# Side-chain replacements in a minibinder against phosphoribosylglycinamide formyltransferase 1

Target, from an Altiarchaeales archaeon and possibly one domain of the enzyme: MKVHRMALAHGVKISGCTVMFVDEGKDTGPIIIQKAVPVLEDDTEDTLAERVMSAEKVAYSEALRLFGENRLQVLGDRVRILRKD

Starting 93-residue minibinder: SVFSPFKLRIEGFSLDFLRSDPSIGLAIRRPGSNNRLALFLRPDSDDEDKFIVEIRLYSGDDSEVLETLRFSKDVSLEEIQEKFEEAREELRR

Folding the sequences together gives this model.
């Protein structure tokens, strides 16, 4: 909840999530999917959290599906999403 | 490169990286958060017919394993995803 409380306190207009590769160490890998969600004028911490969590579910589910289908190609610090056969 | 690609074999996929030293994971992060929630997959060093899924919470340079699961090669991605979603909802990230 802290991140949503801070977003509301600072008047942030856009929130969301990022799905990326990571290794076991401290480094993060390239970005797979990002989703933005609006922060609405009448949002509470709970309504913003629910909107972000819905976007996270969609983004992570898609990333995991693409990973399992072997459709994520890492090219340097970028990810190419391959077409389904 | 910061990241080495690999294939995962879980019900219809290939897991060609069982001998690799580094585990590879998929993480999700919110803007402005220092935290990342990640799934890591690695071979089970004690049972070559299984693999381990760790659900990890990263906070800056620190990490915590929230759950360790052992699966046979036949586990579905849907089962793994369900466990990840349970952990994510508990953390409300």
């Amino acid at each position: 909840m802290k991140v949503h409380r801070m977003a509301l306190a600072h008047g942030v207009k856009i929130s969301g999530c990022t799905v990326m590769f990571v290794d076991e160490g401290k480094d993060t890998g390239p970005i797979i999917i990002q989703k933005a969600v609006p922060v609405l004028e009448d949002d509470t911490e709970d309504t913003l959290a629910e909107r972000v969590m819905s976007a996270e579910k969609v983004a992570y589910s898609e990333a995991l599906r693409l990973f399992g289908e072997n459709r994520l190609q890492v090219l340097g610090d970028r990810v190419r999403i391959l077409r389904k056969d | 490169s910061v990241f080495s690609p690999f294939k995962l074999r879980i019900e219809g996929f290939s897991l060609d990286f069982l001998r690799s030293d580094p585990s590879i994971g998929l993480a999700i992060r919110r803007p402005g958060s220092n935290n990342r929630l990640a799934l890591f997959l690695r071979p089970d060093s004690d049972d070559e017919d299984k693999f381990i899924v760790e659900i990890r919470l990263y906070s800056g340079d620190d990490s915590e394993v929230l759950e360790t699961l052992r699966f046979s090669k036949d586990v579905s991605l849907e089962e793994i995803q369900e466990k990840f979603e349970e952990a994510r909802e508990e953390l409300r990230r």

In the starting model, the binder's first strand paired with the target strand running from Thr18 to Val22. Beside it, the binder's second helix lay against a target helix bearing Glu56, Lys57, Tyr60, Leu64 and Phe67. Every structure and binding outcome here came from prediction, and none from an experiment.

Each mutant was compared with the parent sequence, meaning the best design up to that point. Replacements always refer to the binder.

## F3Y, R29F, P31V and F84V

Phe3 lay against target Phe21, Val22, Pro30 and Val74. Arg29 paired with target Thr18 and touched Met20, Pro31 met target Gly16, and Phe84 met target Tyr60. Predicted binding was essentially unchanged, and the parent stayed. Tyr3 had no lasting contact, while Val31 added a backbone hydrogen bond to target Gly16, so losses and gains may have cancelled.

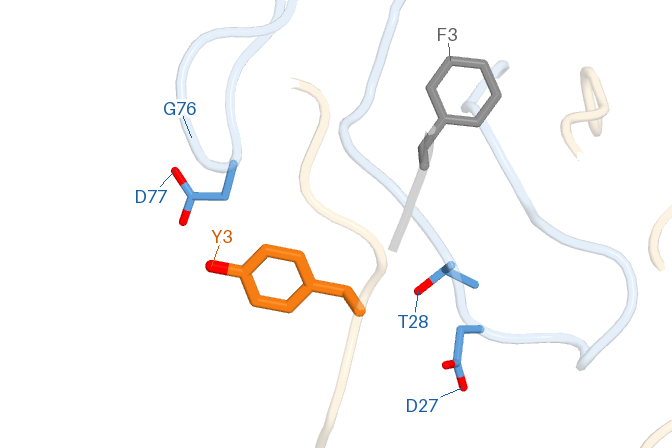
F3Y near target Asp27, Thr28, Gly76 and Asp77, with the old binder overlaid on the new pose, the old side chain gray, the new one orange and target residues blue. Dashes in these pictures mark polar contacts in a single prediction; only those that persist from model to model count as bonds in the text.

## S33A, F40L, E85D and R88E

Ser33 grazed target Val3, and Phe40 covered target Val22, Asp23 and Glu24. Glu85 touched target Lys57, and Arg88 formed a salt bridge with target Glu56. The modelled interaction got weaker, and the mutant, which could not be placed reliably, was dropped. Glu88 may have repelled target Glu56, though no replacement was isolated.

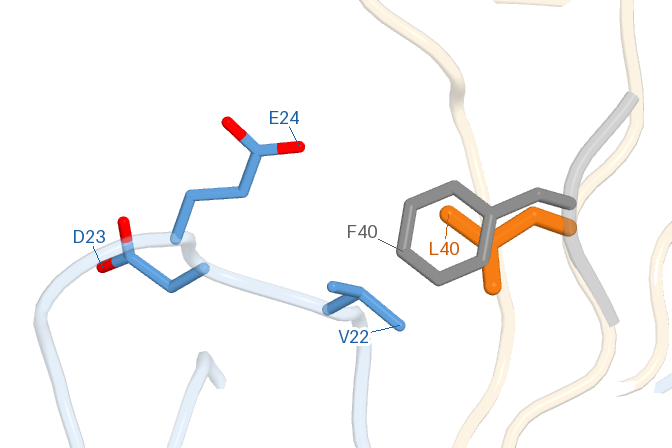
F40L with target Val22, Asp23 and Glu24.

## F3L

Phe3, a loop residue on the target's Phe21 patch, was replaced alone. Predicted binding held level, and the parent was retained. Leu3 made no persistent contact, suggesting that the ring had contributed little.

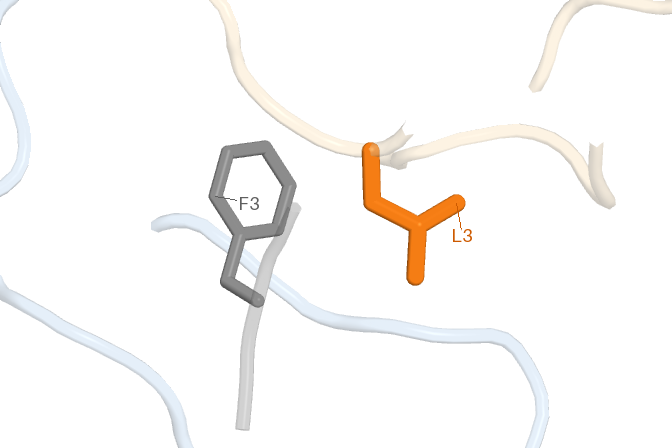
F3L with the old binder overlaid on the new pose and no target residue close enough to draw.

## L41F

Leu41, in the second strand, had no consistent contact with the target. Predicted binding improved greatly, and this mutant became the parent sequence. Phe41 reached target Leu64 and Phe67, while binder Leu39 gained a backbone hydrogen bond with target Tyr60. The larger ring probably covered hydrophobic surface beyond leucine's reach.

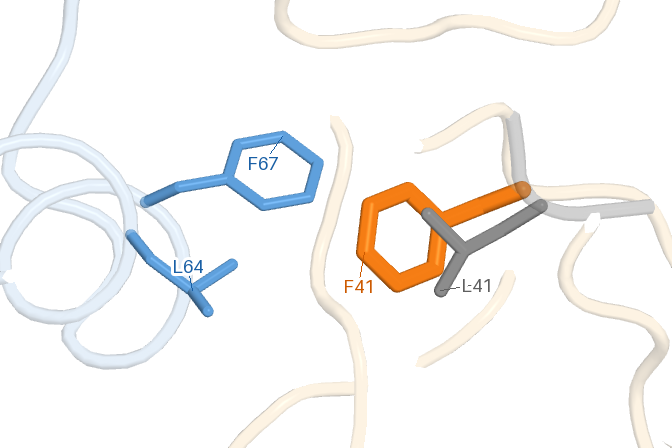
L41F with target Leu64 and Phe67.

## I10R

Ile10 sat in a loop without a lasting target contact. The modelled interaction got stronger, and Arg10 was carried forward. It only brushed target Asn70, too little to explain the gain.

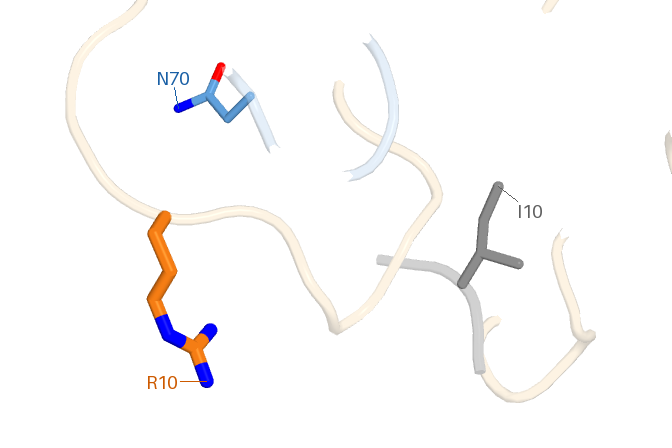
I10R with target Asn70, the old binder overlaid on the new pose.

## L39K

Leu39, in the second strand, rested on target Tyr60 and Leu64, and its backbone hydrogen-bonded to that tyrosine. Predicted binding fell sharply, leaving the parent in place. No dependable pose emerged, plausibly because a charge was costly to bury against this hydrophobic surface.

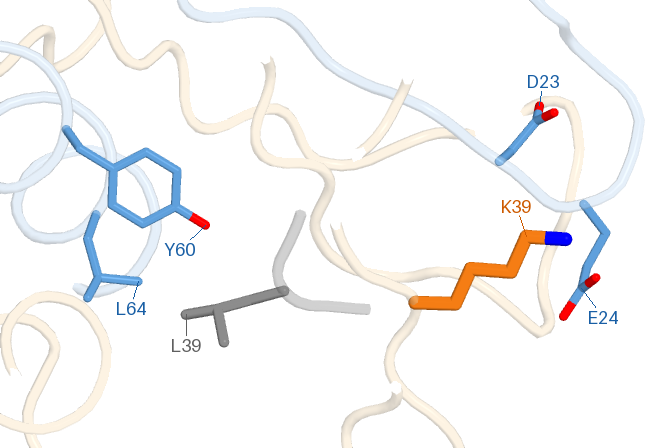
L39K overlaid on the earlier pose, with target Asp23, Glu24, Tyr60 and Leu64.

## A27R, P31V, L77Q and F84W

Ala27 paired with target Met20 and touched Val22. Pro31, Leu77 and Phe84 met target Gly16, Leu64 and Tyr60, respectively. The modelled interaction became much weaker, and the mutant was discarded. Its position on the target was uncertain. Crowding by Arg27 or Trp84 and the polarity of Gln77 were all possible causes.

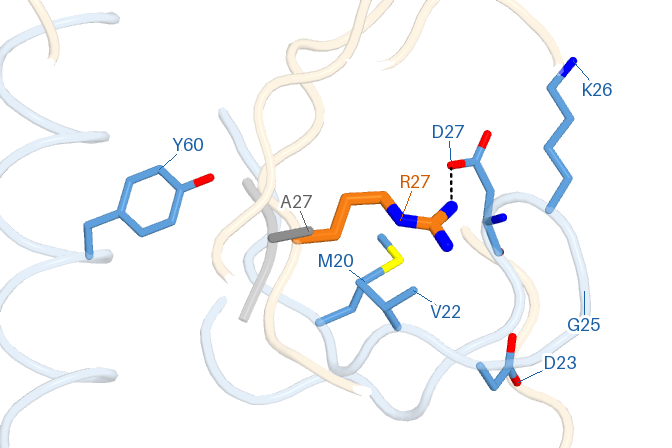
A27R with nearby target residues including Met20, Val22 and Tyr60.

## Y58Q, F84L, R88M and R92V

Tyr58 touched target Val22, and Phe84 touched target Tyr60. Arg88 bonded to target Glu56 and the Met53 backbone, while Arg92 contacted target Met1 and Met53. Predicted binding was about the same, so none was kept. In a shifted pose, Gln58 hydrogen-bonded to the target's Asp23 backbone, and Met88 spread over target Met53, Glu56, Lys57 and Tyr60. That packing may have offset the lost salt bridge.

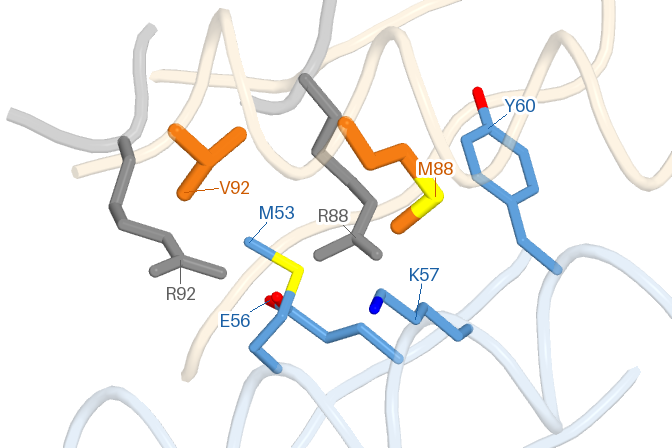
R88M and R92V with target Met53, Glu56, Lys57 and Tyr60.

## R29Q

Arg29, in the first strand, paired through its backbone with target Thr18 and leaned on Met20. The change left predicted binding where it was, and the parent remained. Gln29 kept the pairing but lost target Met20, implying that the backbone mattered more than the side chain.

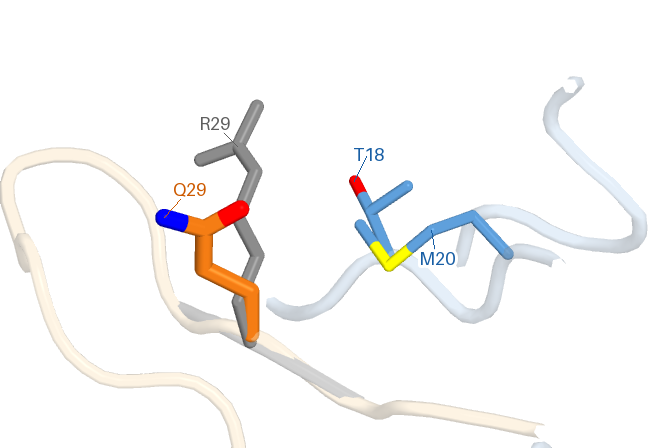
R29Q with target Thr18 and Met20.

## L77R

Leu77, in the second helix, sat against target Leu64. Predicted binding was reduced, and leucine stayed. Arg77 still touched target Leu64 and also reached Arg65, where neighbouring positive charges were probably unfavorable.

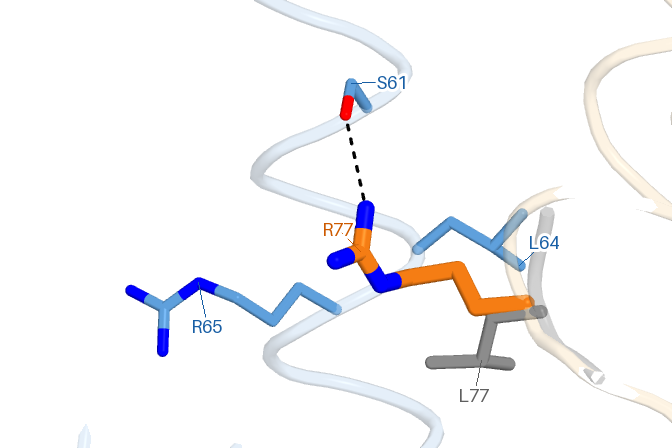
L77R with target Ser61, Leu64 and Arg65.

## R9L, R29M, F40I and R88F

Arg9 skimmed target Asn70, Arg29 contacted target Thr18 and Met20, Phe40 covered target Val22 to Glu24, and Arg88 bonded to target Met53 and Glu56. Together the replacements weakened the modelled interaction and were set aside. Met29 kept its contacts and Phe88 lay on the target helix, but Ile40 only grazed target Val22. That lost coverage may have contributed.

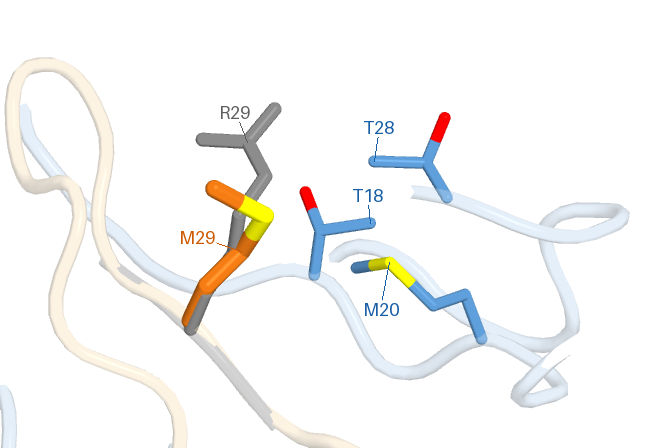
R29M with target Thr18, Met20 and Thr28.

## Q81L

Gln81, in the second helix, hydrogen-bonded to target Ser61. Predicted binding was unchanged, and glutamine was retained. Leu81 nestled against target Tyr60, Ser61 and Leu64, apparently trading a polar bond for packing of similar value.

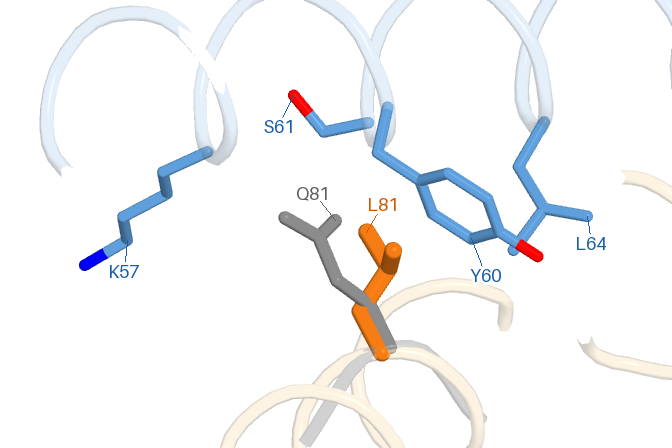
Q81L with target Lys57, Tyr60, Ser61 and Leu64.

## L26Y

Leu26 pointed from the first strand into a pocket lined by target Phe21, Tyr60, Leu64 and Phe67. The modelled interaction got far weaker, and the parent stood. The mutant could not be docked with confidence. Tyrosine was probably too bulky for the pocket, or its hydroxyl too polar.

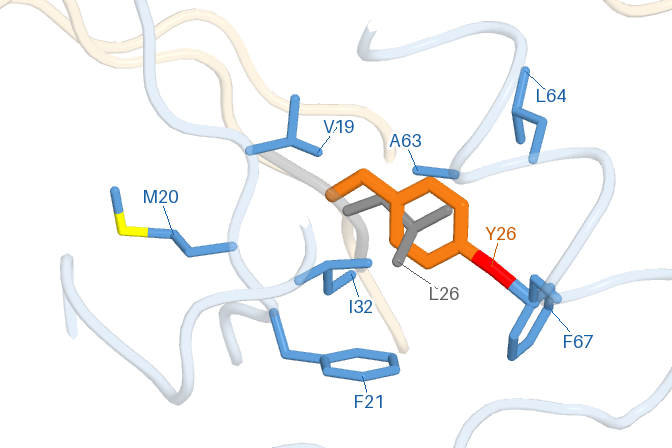
L26Y with surrounding target residues including Phe21, Ile32, Leu64 and Phe67.

## R93S

Arg93, the binder's last residue, had no stable target contact. No real change in predicted binding followed, and serine was not adopted. Ser93 made a backbone hydrogen bond with target Met1, but a link between two chain ends was probably worth little.

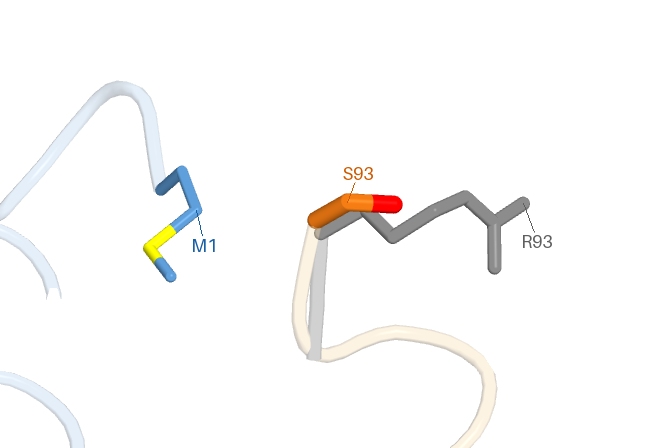
R93S with target Met1.

## R10I, F40M, A87V and R88H

Arg10 brushed target Asn70, and Ala87 had no regular partner. Phe40 covered target Val22 to Glu24, and Arg88 bonded to target Met53 and Glu56. Predicted binding was reduced, and the mutant was dropped. The pose moved, Met40 retained only target Val22, and His88 hydrogen-bonded to target Glu56. Ile10 touched target Phe21, but undoing the earlier I10R gain may have hurt, as may losing the Phe40 ring.

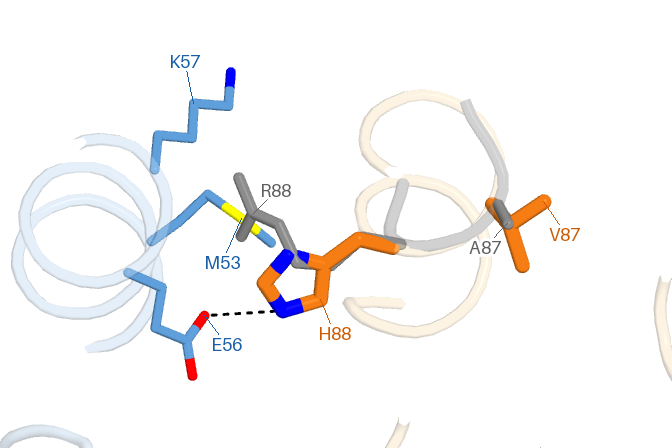
R88H and A87V with target Met53, Glu56 and Lys57.

## G25F

Binder Gly25, in the first strand, shared a backbone hydrogen bond with target Val22. A large drop in predicted binding ruled this replacement out. Phe25 pressed on target Val22, the backbone bond disappeared and the binder shifted. The ring probably held the two strands apart.

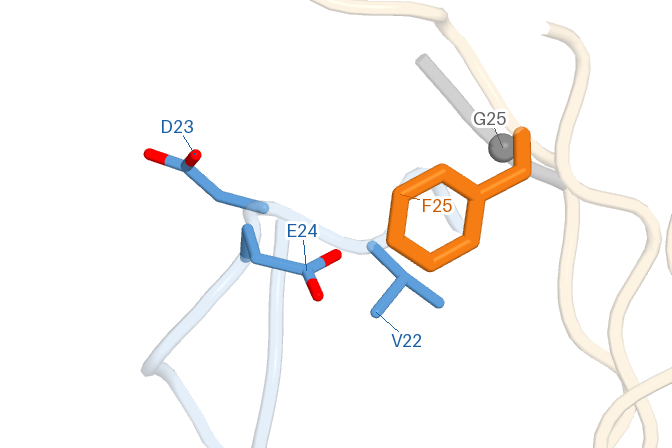
G25F with target Val22, Asp23 and Glu24.

## E85K

Glu85, in the second helix, lay against target Lys57. The modelled interaction got weaker, so glutamate stayed. Lys85 made no sustained contact, consistent with repulsion between the two lysines.

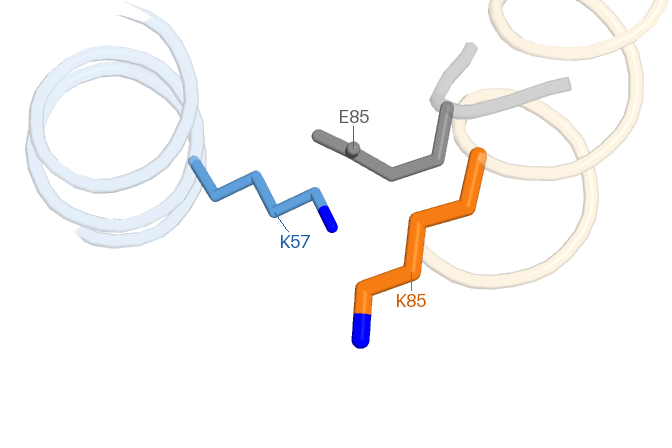
E85K with target Lys57.

## F13Y

Phe13, in a loop, touched target Gln73 and Val74. Predicted binding hardly moved, and the parent was kept. Tyr13 retained target Val74, and this peripheral site seemed indifferent to the hydroxyl.

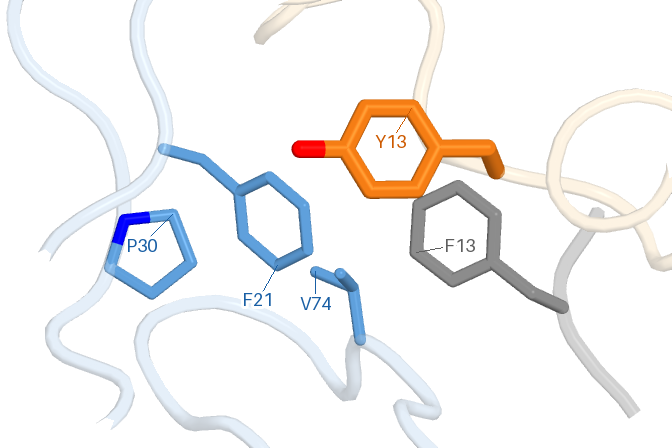
F13Y with target Phe21, Pro30 and Val74, the old binder overlaid on the new pose.

## I24V, R29Q, R88L and R92Y

Ile24 lay on target Phe21 and Phe67, and Arg29 contacted target Thr18 and Met20. Arg88 bonded to target Met53 and Glu56, while Arg92 met target Met1 and Met53. Predicted binding improved, and all four were carried forward. Val24 kept both aromatic partners, Leu88 rested on target Met53 and Glu56, and Tyr92 grazed target Glu56. Binder Ile80 also reached target Leu64, so the helix may have seated better. R29Q alone had been neutral, and the gain could not be assigned to one replacement.

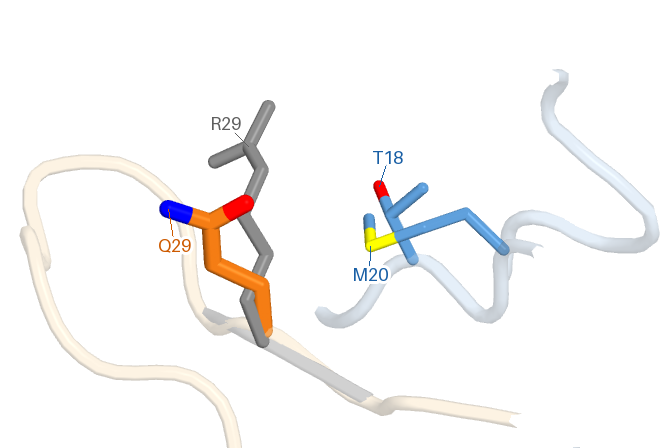
R29Q with target Thr18 and Met20.

## The resulting design and what the predictions favored

The best design combined I10R, I24V, R29Q, L41F, R88L and R92Y: SVFSPFKLRREGFSLDFLRSDPSVGLAIQRPGSNNRLALFFRPDSDDEDKFIVEIRLYSGDDSEVLETLRFSKDVSLEEIQEKFEEALEELYR

Its interface was modelled with confidence, and its predicted binding was much stronger than that of the starting design.

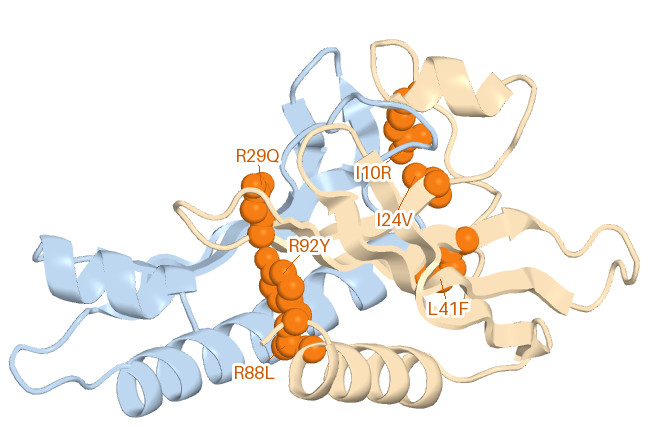
The whole final complex, with the target pale blue, the binder pale orange and side chains differing from the start as orange spheres.

The predictions favored a binder strand paired with target Thr18, Met20 and Val22, with glycine at binder position 25 and a tolerant side-chain site at 29. They also favored hydrophobic cover for target Phe21, Tyr60, Leu64 and Phe67 from binder Leu26, Leu39, Leu77 and Phe41, the last giving the largest gain.

Around this core, binder Arg30 kept a salt bridge to target Glu56, Glu85 suited target Lys57, and Arg10 helped for unclear reasons. Position 81 accepted glutamine or leucine, and Arg88 was not essential. Phe40 seemed worth keeping over target Val22 to Glu24, since every mutant lacking it was predicted to bind less well, though each carried other replacements. The predictions argued against a bulky ring at binder position 25, tyrosine at 26, and positive charge at 39, 77 or 85.